User: The target is an anti-sigma-factor antagonist, or possibly one domain of it: MGVDYRANYGIGFKVNLNSDDCDFHLGEHLEDVLYDTHYRYFRVGCGNYTGEDDDYFVILGSVGDLSNLKELGEELKSFLLEKQLISEDQEADLVGGLYIY
The starting binder is a nanobody, numbered sequentially along its chain: QVKLQQSGGGLVQPGGSLRLSCAASESIGGIYEEGWYRQAPGNQRELVATITSGGNTNYADSVKGRFTISRDNAKNTVYLQMNNLEPGDTAVYYCNLEAQDEEGYSRSYWGQGTQVTVSS

The two are predicted to dock like this:
Amino acid sequence: MGVDYRANYGIGFKVNLNSDDCDFHLGEHLEDVLYDTHYRYFRVGCGNYTGEDDDYFVILGSVGDLSNLKELGEELKSFLLEKQLISEDQEADLVGGLYIY
Amino acid sequence: QVKLQQSGGGLVQPGGSLRLSCAASESIGGIYEEGWYRQAPGNQRELVATITSGGNTNYADSVKGRFTISRDNAKNTVYLQMNNLEPGDTAVYYCNLEAQDEEGYSRSYWGQGTQVTVSS
């Protein structure tokens, strides 16, 4: 019985909420918020072993044209701010990590 | 679209037992974990039990020794066996499945909820 893991990366933002700040499961919330968008999310951490909350990241999904990546990142920022998932001082960046389970 | 269909809830007397079921509409690859949560009126949703794809289980302290989570891969179904039920177990129970999609990104699936009521 081994430990499994997955790696994810993308251009986007770390969600600036945790389970103590809300009365909903963040994965459930993101499924609703990101519905009918091209944005994706993933989890990072090993909470199954530590009991600590995992981190969530929302990223640009597959993009067909990289020439406007900065504009796409700014659009994602505006979207996430409207949904109150990030704070104003965050900027789009390369984000990634391991989910261990 | 994967759907989680719950069954098995209801009204039971203290000390009784119930078995909750949660069936996925199709086989899901890339499962990280499955679990059961519950929410009583006026409370936050709380974790009850989880089982990882590797078979590791975790339980809330309030249910240890009374509840057992299990999975039948052939039926795409996760179960919660609830024994020695107490009035404090009264809540809506939700099943959850955490997986990756075909591109490796996270997906979180939730059942519709089922009421469990433990009353004298």
């Amino acid at each position: 019985m081994g430990v499994d893991y997955r790696a994810n990366y993308g251009i986007g933002f770390k969600v600036n909420l945790n389970s103590d700040d809300c009365d909903f499961h963040l994965g459930e919330h993101l499924e609703d918020v990101l519905y009918d968008t091209h944005y994706r999310y993933f989890r990072v951490g090993c909470g199954n072993y530590t009991g600590e909350d995992d981190d969530y990241f929302v990223i640009l999904g597959s993009v067909g044209d990289l020439s406007n990546l900065k504009e796409l990142g700014e659009e994602l920022k505006s979207f996430l701010l409207e949904k109150q998932l990030i704070s104003e001082d965050q900027e789009a960046d390369l984000v990634g990590g391991l989910y261990i389970y | 679209q994967v759907k989680l269909q719950q069954s098995g809830g209801g009204l039971v007397q203290p000390g009784g037992s119930l078995r909750l079921s949660c069936a996925a509409s199709e086989s899901i690859g890339g499962i990280y974990e499955e679990g059961w949560y519950r929410q009583a009126p006026g409370n936050q949703r709380e974790l009850v039990a989880t089982i990882t794809s590797g078979g590791n289980t975790n339980y809330a302290d309030s249910v240890k020794g009374r509840f057992t989570i299990s999975r039948d891969n052939a039926k795409n179904t996760v179960y919660l066996q609830m024994n020695n039920l107490e009035p404090g177990d009264t809540a809506v129970y939700y099943c959850n499945l955490e997986a990756q999609d075909e591109e490796g990104y996270s997906r979180s699936y939730w059942g519709q909820g089922t009421q469990v009521t433990v009353s004298s």
Where does it sit?

Advisor: Its CDR3 lies along the target strand from Arg40 to Arg43 and reaches the helix bearing Gly27 and Glu31. CDR1 and CDR2 meet target Arg6, Asn48, Tyr99 and Tyr101, while the framework touches target His25 and Glu28. Every structure and binding effect here is computed, and none is measured.

User: What happens with Y32F, G54S and R107N together?

Advisor: Binder Tyr32 in CDR1 rests against target Arg6, Tyr99 and Tyr101, Gly54 in CDR2 grazes target Met1, and Arg107 in CDR3 forms a salt bridge with target Glu31. The mutant scores far below the starting design, which remains the baseline. No reliable pose emerges. Losing the charge pair may matter, but the mutations cannot be judged separately.

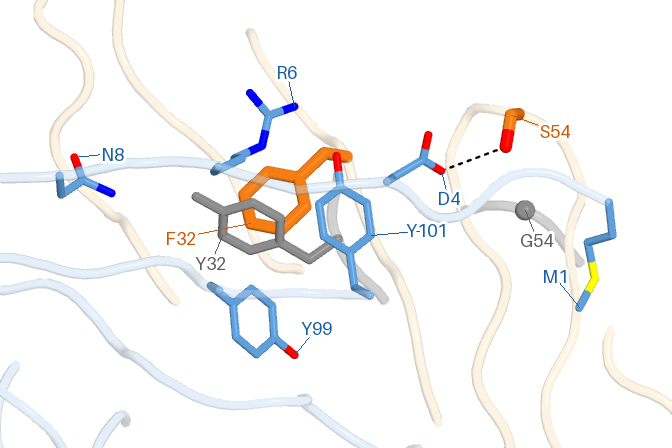
Y32F and G54S, with old side chains gray, new ones orange, and target residues, including Met1, Arg6, Tyr99 and Tyr101, blue. These views use one predicted model apiece and draw its polar contacts as dashes; the text follows the consensus of the predictions, so the two can differ.

User: What about E33D, T52S and S108P?

Advisor: Binder Glu33 hydrogen-bonds to target Asn48, and Thr52 leans on the same residue. Ser108 in CDR3 sits against target Gly27 and Glu31, its backbone hydrogen-bonding to Glu31 and Tyr41. The calculation strongly disfavors this set and cannot place it confidently. Proline lacks a backbone NH and the other replacements are shorter, so any of them could contribute.

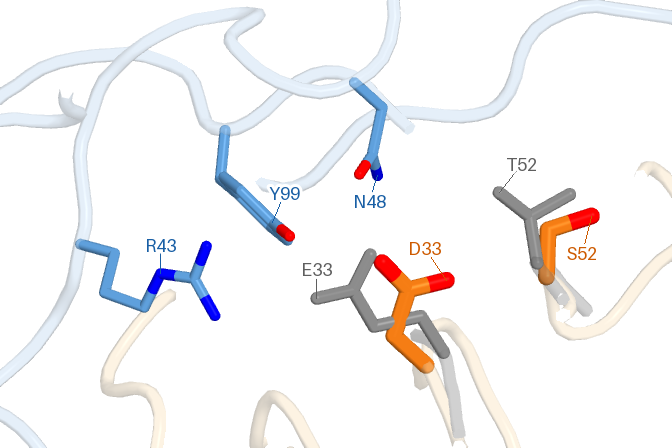
E33D and T52S laid onto the earlier pose, near target Arg43, Asn48 and Tyr99.

User: And S108T alone?

Advisor: This adds a methyl group where the binder's serine meets the target helix. It scores far below the baseline, with no dependable pose. The contacts do not explain so large an effect.

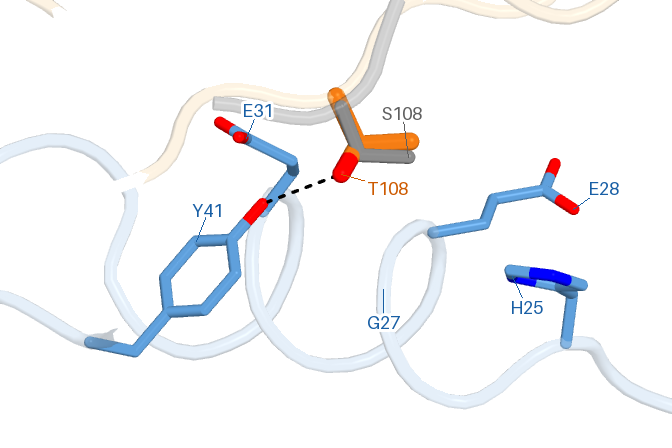
S108T beside target Gly27, Glu31 and Tyr41.

User: How does Y105W fare?

Advisor: Binder Tyr105 in CDR3 lies against target Arg40 and Ile59. The mutant is disfavored. Tryptophan touches the same residues, so the larger ring apparently adds bulk without finding a new partner.

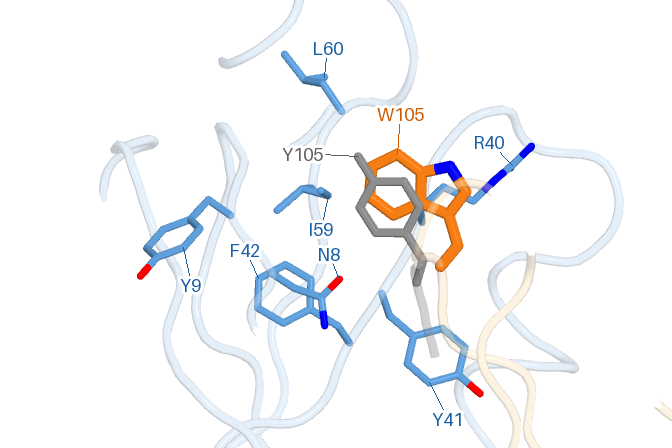
Y105W with target Arg40, Phe42 and Ile59.

User: What does S108K do?

Advisor: It replaces the binder's small serine near target Glu31 with a long, positive side chain. The result falls far below the baseline, and its placement is uncertain. Nearby glutamates might seem to invite lysine, but this backbone-bonded position may have too little room.

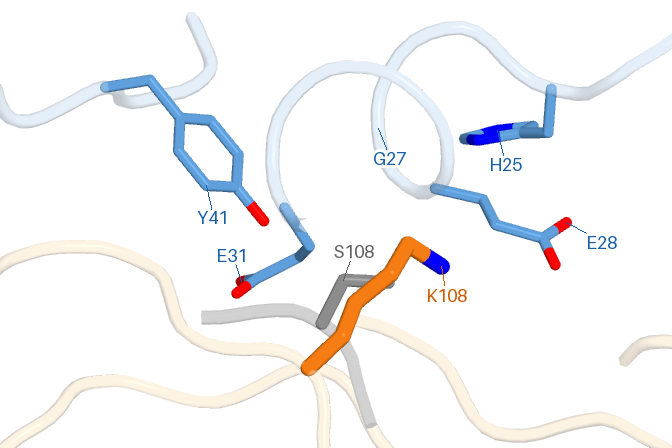
S108K near target Glu28, Glu31 and Tyr41.

User: And D101N?

Advisor: Binder Asp101 in CDR3 makes a salt bridge with target Arg40. The calculation heavily disfavors the mutant and settles on no clear pose. Asparagine keeps the shape but drops the charge, suggesting that the starting design depends on this pairing.

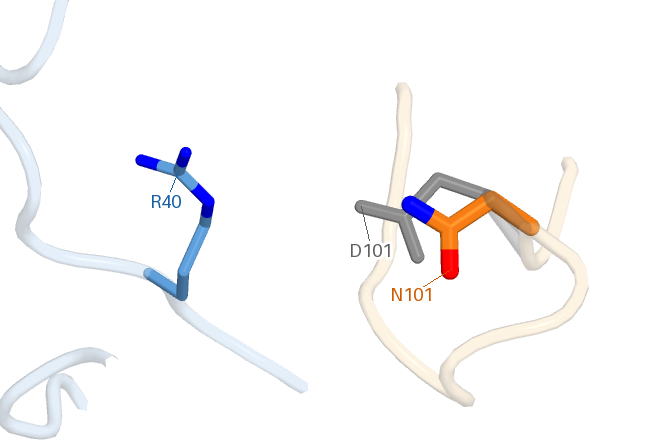
D101N with target Arg40.

User: What about combining E34N, Y105F and S108D?

Advisor: Binder Glu34 in CDR1 has no stable target contact, Tyr105 lies on target Arg40 and Ile59, and Ser108 adjoins the helix. This mutant scores far lower and has no trustworthy pose. Aspartate might be repelled by target Glu31, though its effect is not isolated.

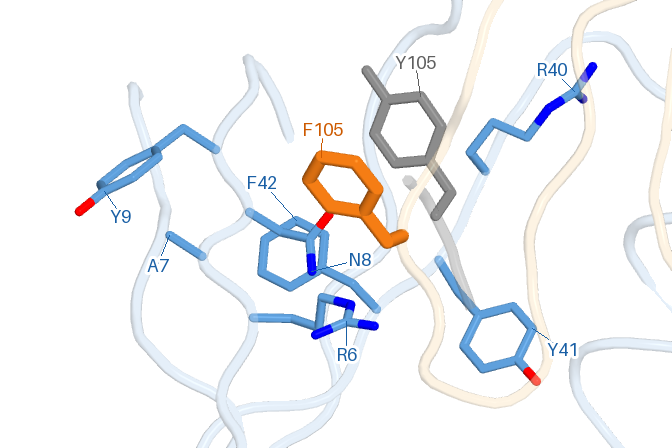
Y105F among target Asn8, Arg40 and Phe42.

User: How about T50L, Q100W and S108T?

Advisor: Binder Thr50 in CDR2 makes no lasting contact, Gln100 in CDR3 touches target Arg6, and Ser108 meets target Gly27, Glu31 and Tyr41. The mutant scores above the baseline and replaces it, carrying all three mutations forward.

Leu50 reaches target Asn48, Trp100 covers target Arg6 and Tyr101, and Thr108 keeps its backbone bonds while adding a hydrogen bond to target Tyr41. Binder Glu33 also gains a hydrogen bond to target Tyr99. A broad indole plausibly suits an arginine and tyrosine surface, but no single mutation can take the credit. Since S108T alone is strongly disfavored, its effect seems to depend on its companions.

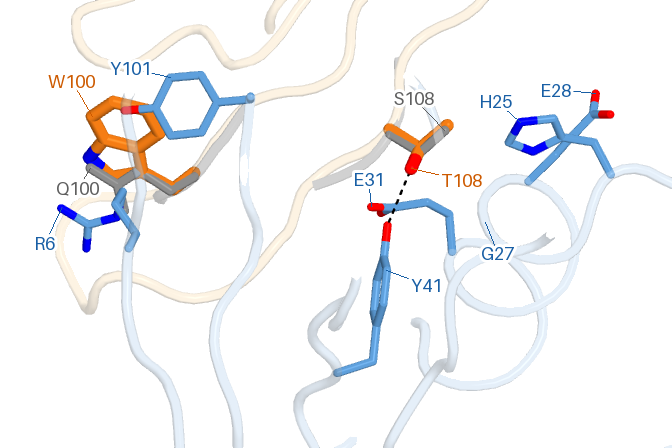
S108T and Q100W with target Arg6, Glu31, Tyr41 and Tyr101.

User: What does Y105W do in this background?

Advisor: Binder Tyr105 now touches target Phe42 as well as Arg40 and Ile59. The mutant scores below the baseline. Tryptophan loses Phe42, and binder Glu103 loses its salt bridge to target Arg40, so the bigger ring may be unsettling the loop.

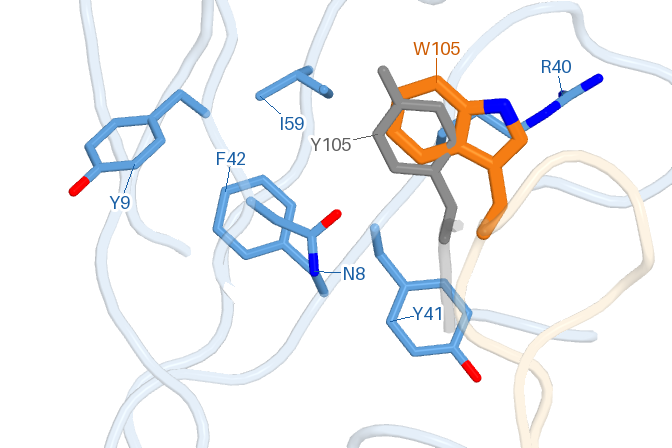
Y105W against target Arg40, Phe42 and Ile59.

User: And Y32H, S53P and Y105L?

Advisor: Binder Tyr32 lies on target Arg6, Tyr99 and Tyr101, Ser53 in CDR2 only brushes target Asp4 and Tyr101, and Tyr105 covers target Arg40, Phe42 and Ile59. The combination is disfavored. The binder shifts, His32 and Pro53 hold no steady contacts, and Leu105 retains only Phe42. The smaller replacements for the tyrosines probably cover too little surface, though proline may also contribute.

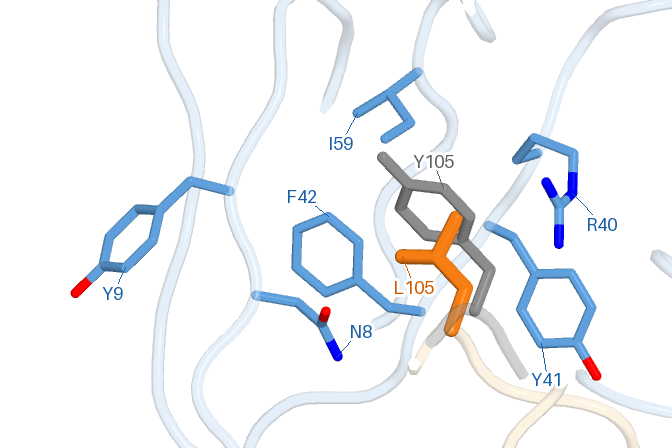
Y105L near target Arg40, Phe42 and Ile59.

User: What happens with T108F?

Advisor: Binder Thr108 fits against target Gly27 and Glu31 and hydrogen-bonds to Glu31 and Tyr41. Phenylalanine scores far below it. The ring spreads onto target His25 and Glu28, but the Tyr41 bonds vanish and the pose moves, costing binder Glu33 its bonds to target Asn48 and Tyr99. The ring appears too large for this spot.

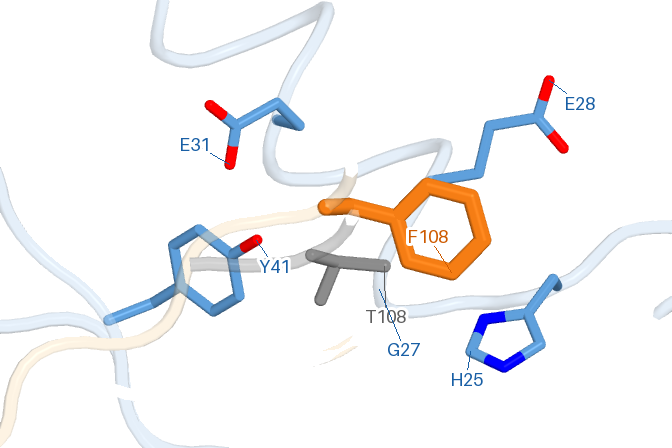
T108F with target His25, Gly27, Glu28, Glu31 and Tyr41.

User: And L50Y?

Advisor: Binder Leu50 rests on target Asn48. This change is strongly disfavored by the calculation. Tyrosine contacts target His25 instead, while binder Tyr32 loses target Arg6 and Thr52 loses target Tyr101. Accommodating the ring seems to disturb neighboring contacts.

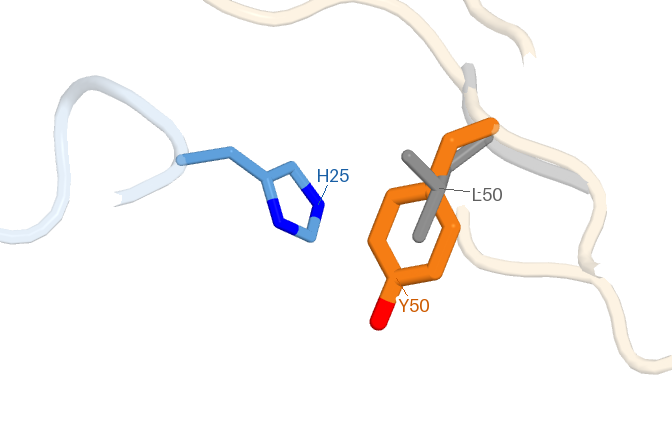
L50Y and target His25, with the old binder laid onto the new pose.

User: What about I31M?

Advisor: Binder Ile31 in CDR1 has only a glancing contact with target Tyr101. The mutant lands far below the baseline, without a confident placement. Such a light contact does not explain this; the branched side chain may help shape the loop.

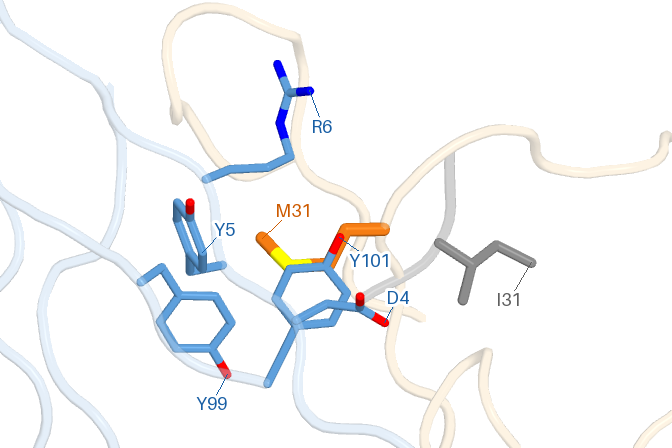
I31M laid onto the earlier pose, near target Arg6, Tyr99 and Tyr101.

User: And I28V?

Advisor: Binder Ile28, also in CDR1, has no persistent contact with the target. The calculation favors valine, and this mutant becomes the baseline. Val28 has no steady contact either, but binder Glu33 now presses against target Tyr99, and Arg107 against target Glu31. Any benefit is presumably indirect, perhaps through how the loop sits.

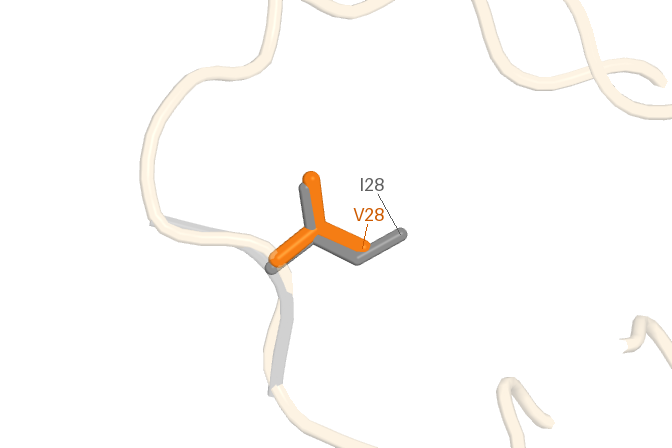
I28V, with no target residue close enough to be drawn.

User: How does G104P do?

Advisor: The backbone of binder Gly104 in CDR3 hydrogen-bonds to target Asn8. The mutant scores far below the baseline. Proline touches Asn8 without that bond, and the salt bridge from binder Glu103 to target Arg40 disappears. This turn probably needs glycine's flexibility or its backbone NH.

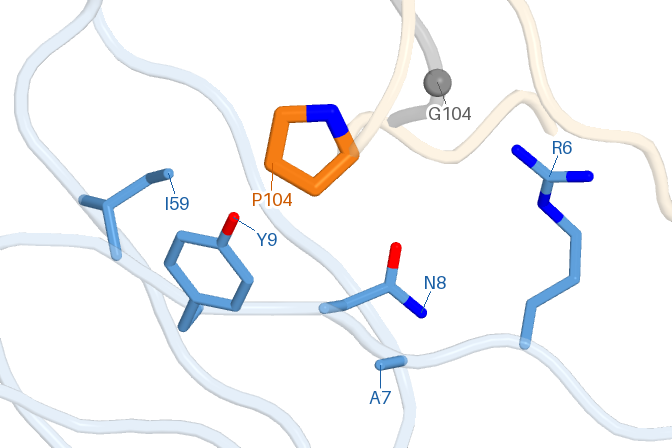
G104P beside target Arg6, Asn8 and Ile59.

User: What about W100E, Y105F and T108F?

Advisor: Binder Trp100 lies on target Arg6 and Tyr101, Tyr105 on target Arg40 and Ile59, and Thr108 bonds to target Glu31 and Tyr41. Together the mutations are heavily disfavored. Glu100 forms a salt bridge with Arg6 and a hydrogen bond to Tyr101, and Phe105 adds target Asn8 and Phe42, but Phe108 loses the threonine's hydrogen bonds. T108F is strongly disfavored alone and could account for the drop, leaving the other two unresolved.

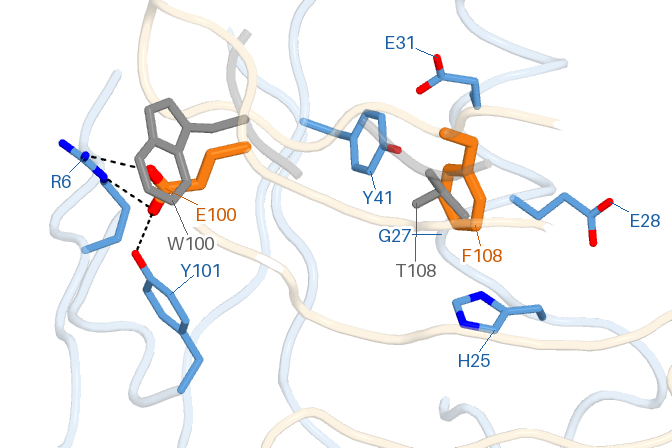
T108F and W100E with target Arg6, Glu31, Tyr41 and Tyr101.

User: And L50R, G55R and W100F?

Advisor: Binder Leu50 touches target Asn48, Gly55 in CDR2 skims target Met1, and Trp100 covers target Arg6 and Tyr101. The mutant comes out far below the baseline. Phe100 keeps the same partners, and Arg55 finds no stable one. Arg50 hydrogen-bonds to Asn48 but brings positive charge close to target Arg43, and binder Glu33 loses its Asn48 bond. Repulsion is a plausible cause, though not an isolated one.

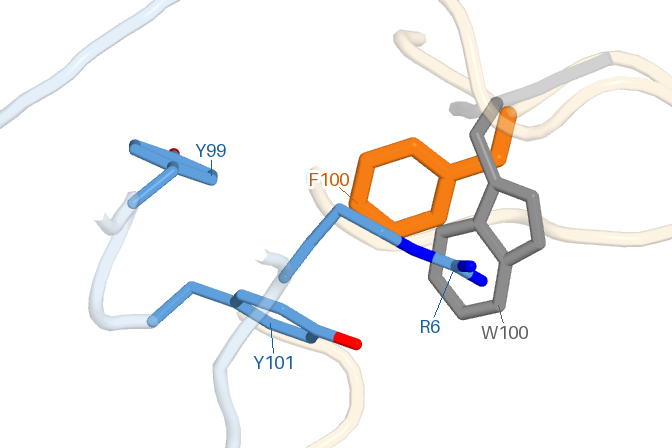
W100F with target Arg6, Tyr99 and Tyr101.

User: What does S106D do?

Advisor: Binder Ser106 in CDR3 lies against target Tyr41 and pairs with it backbone to backbone. The mutant scores above the baseline and is kept. Aspartate forms a salt bridge with target Arg6, contacts Tyr41 and Phe42, and hydrogen-bonds to the Arg43 backbone. Binder Glu98 also gains a hydrogen bond to target His25. A short acid likely suits this arginine-rich surface well enough to offset the loss of backbone bonds to target Tyr41 and Asn8.

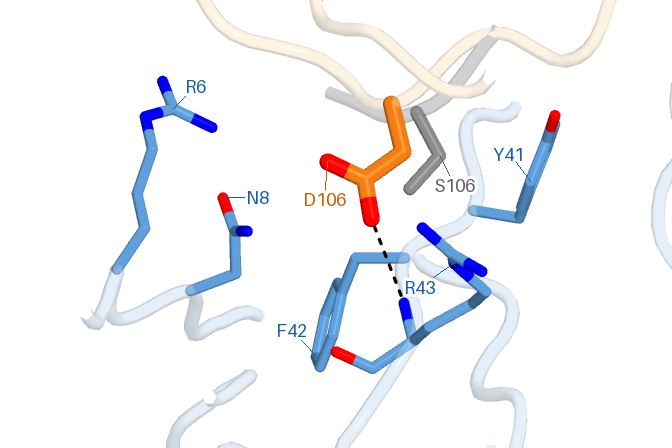
S106D among target Arg6, Tyr41, Phe42 and Arg43.

User: Which design is best overall?

Advisor: The one carrying I28V, T50L, Q100W, S106D and S108T, which scores far above the start and has a confident predicted interface: QVKLQQSGGGLVQPGGSLRLSCAASESVGGIYEEGWYRQAPGNQRELVALITSGGNTNYADSVKGRFTISRDNAKNTVYLQMNNLEPGDTAVYYCNLEAWDEEGYDRTYWGQGTQVTVSS

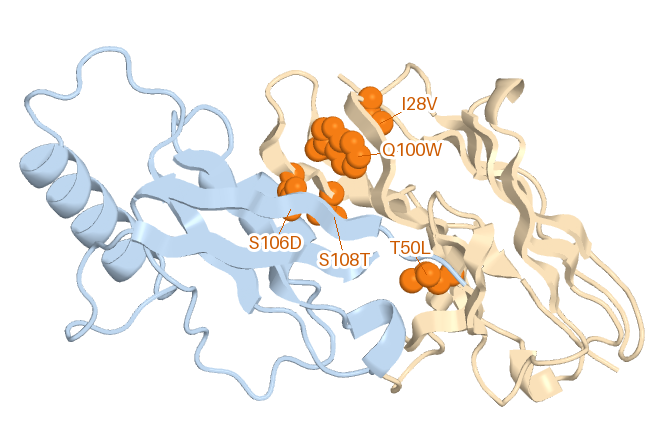
The whole final complex, with the target pale blue, the binder pale orange and side chains that differ from the start as orange spheres.

User: So what does this target want from a binder?

Advisor: The predictions favor complementary charges: binder Asp106 facing target Arg6, Glu103 facing Arg40, and Glu33 and Glu98 facing Arg43, with binder Arg45 and Arg107 answering target Glu28 and Glu31. They also favor keeping binder Asp101, at least in the starting design.

The best model places binder aromatics Tyr32 and Trp100 over target Arg6 and Tyr101, Tyr105 on target Arg40, and Trp110 on target His25 and Glu28. Binder Leu50 rests on target Asn48, and a small hydroxyl-bearing residue at binder position 108 preserves the bonds to target Glu31 and Tyr41. Leu50, Trp100 and Thr108 are supported as a set. Within the binder's loops, the predictions prefer Gly104, Ile31 and Val28.

They disfavor bulk at binder position 108, tyrosine at 50, tryptophan at 105, proline at 104, methionine at 31 and, more tentatively, positive charge near target Arg43.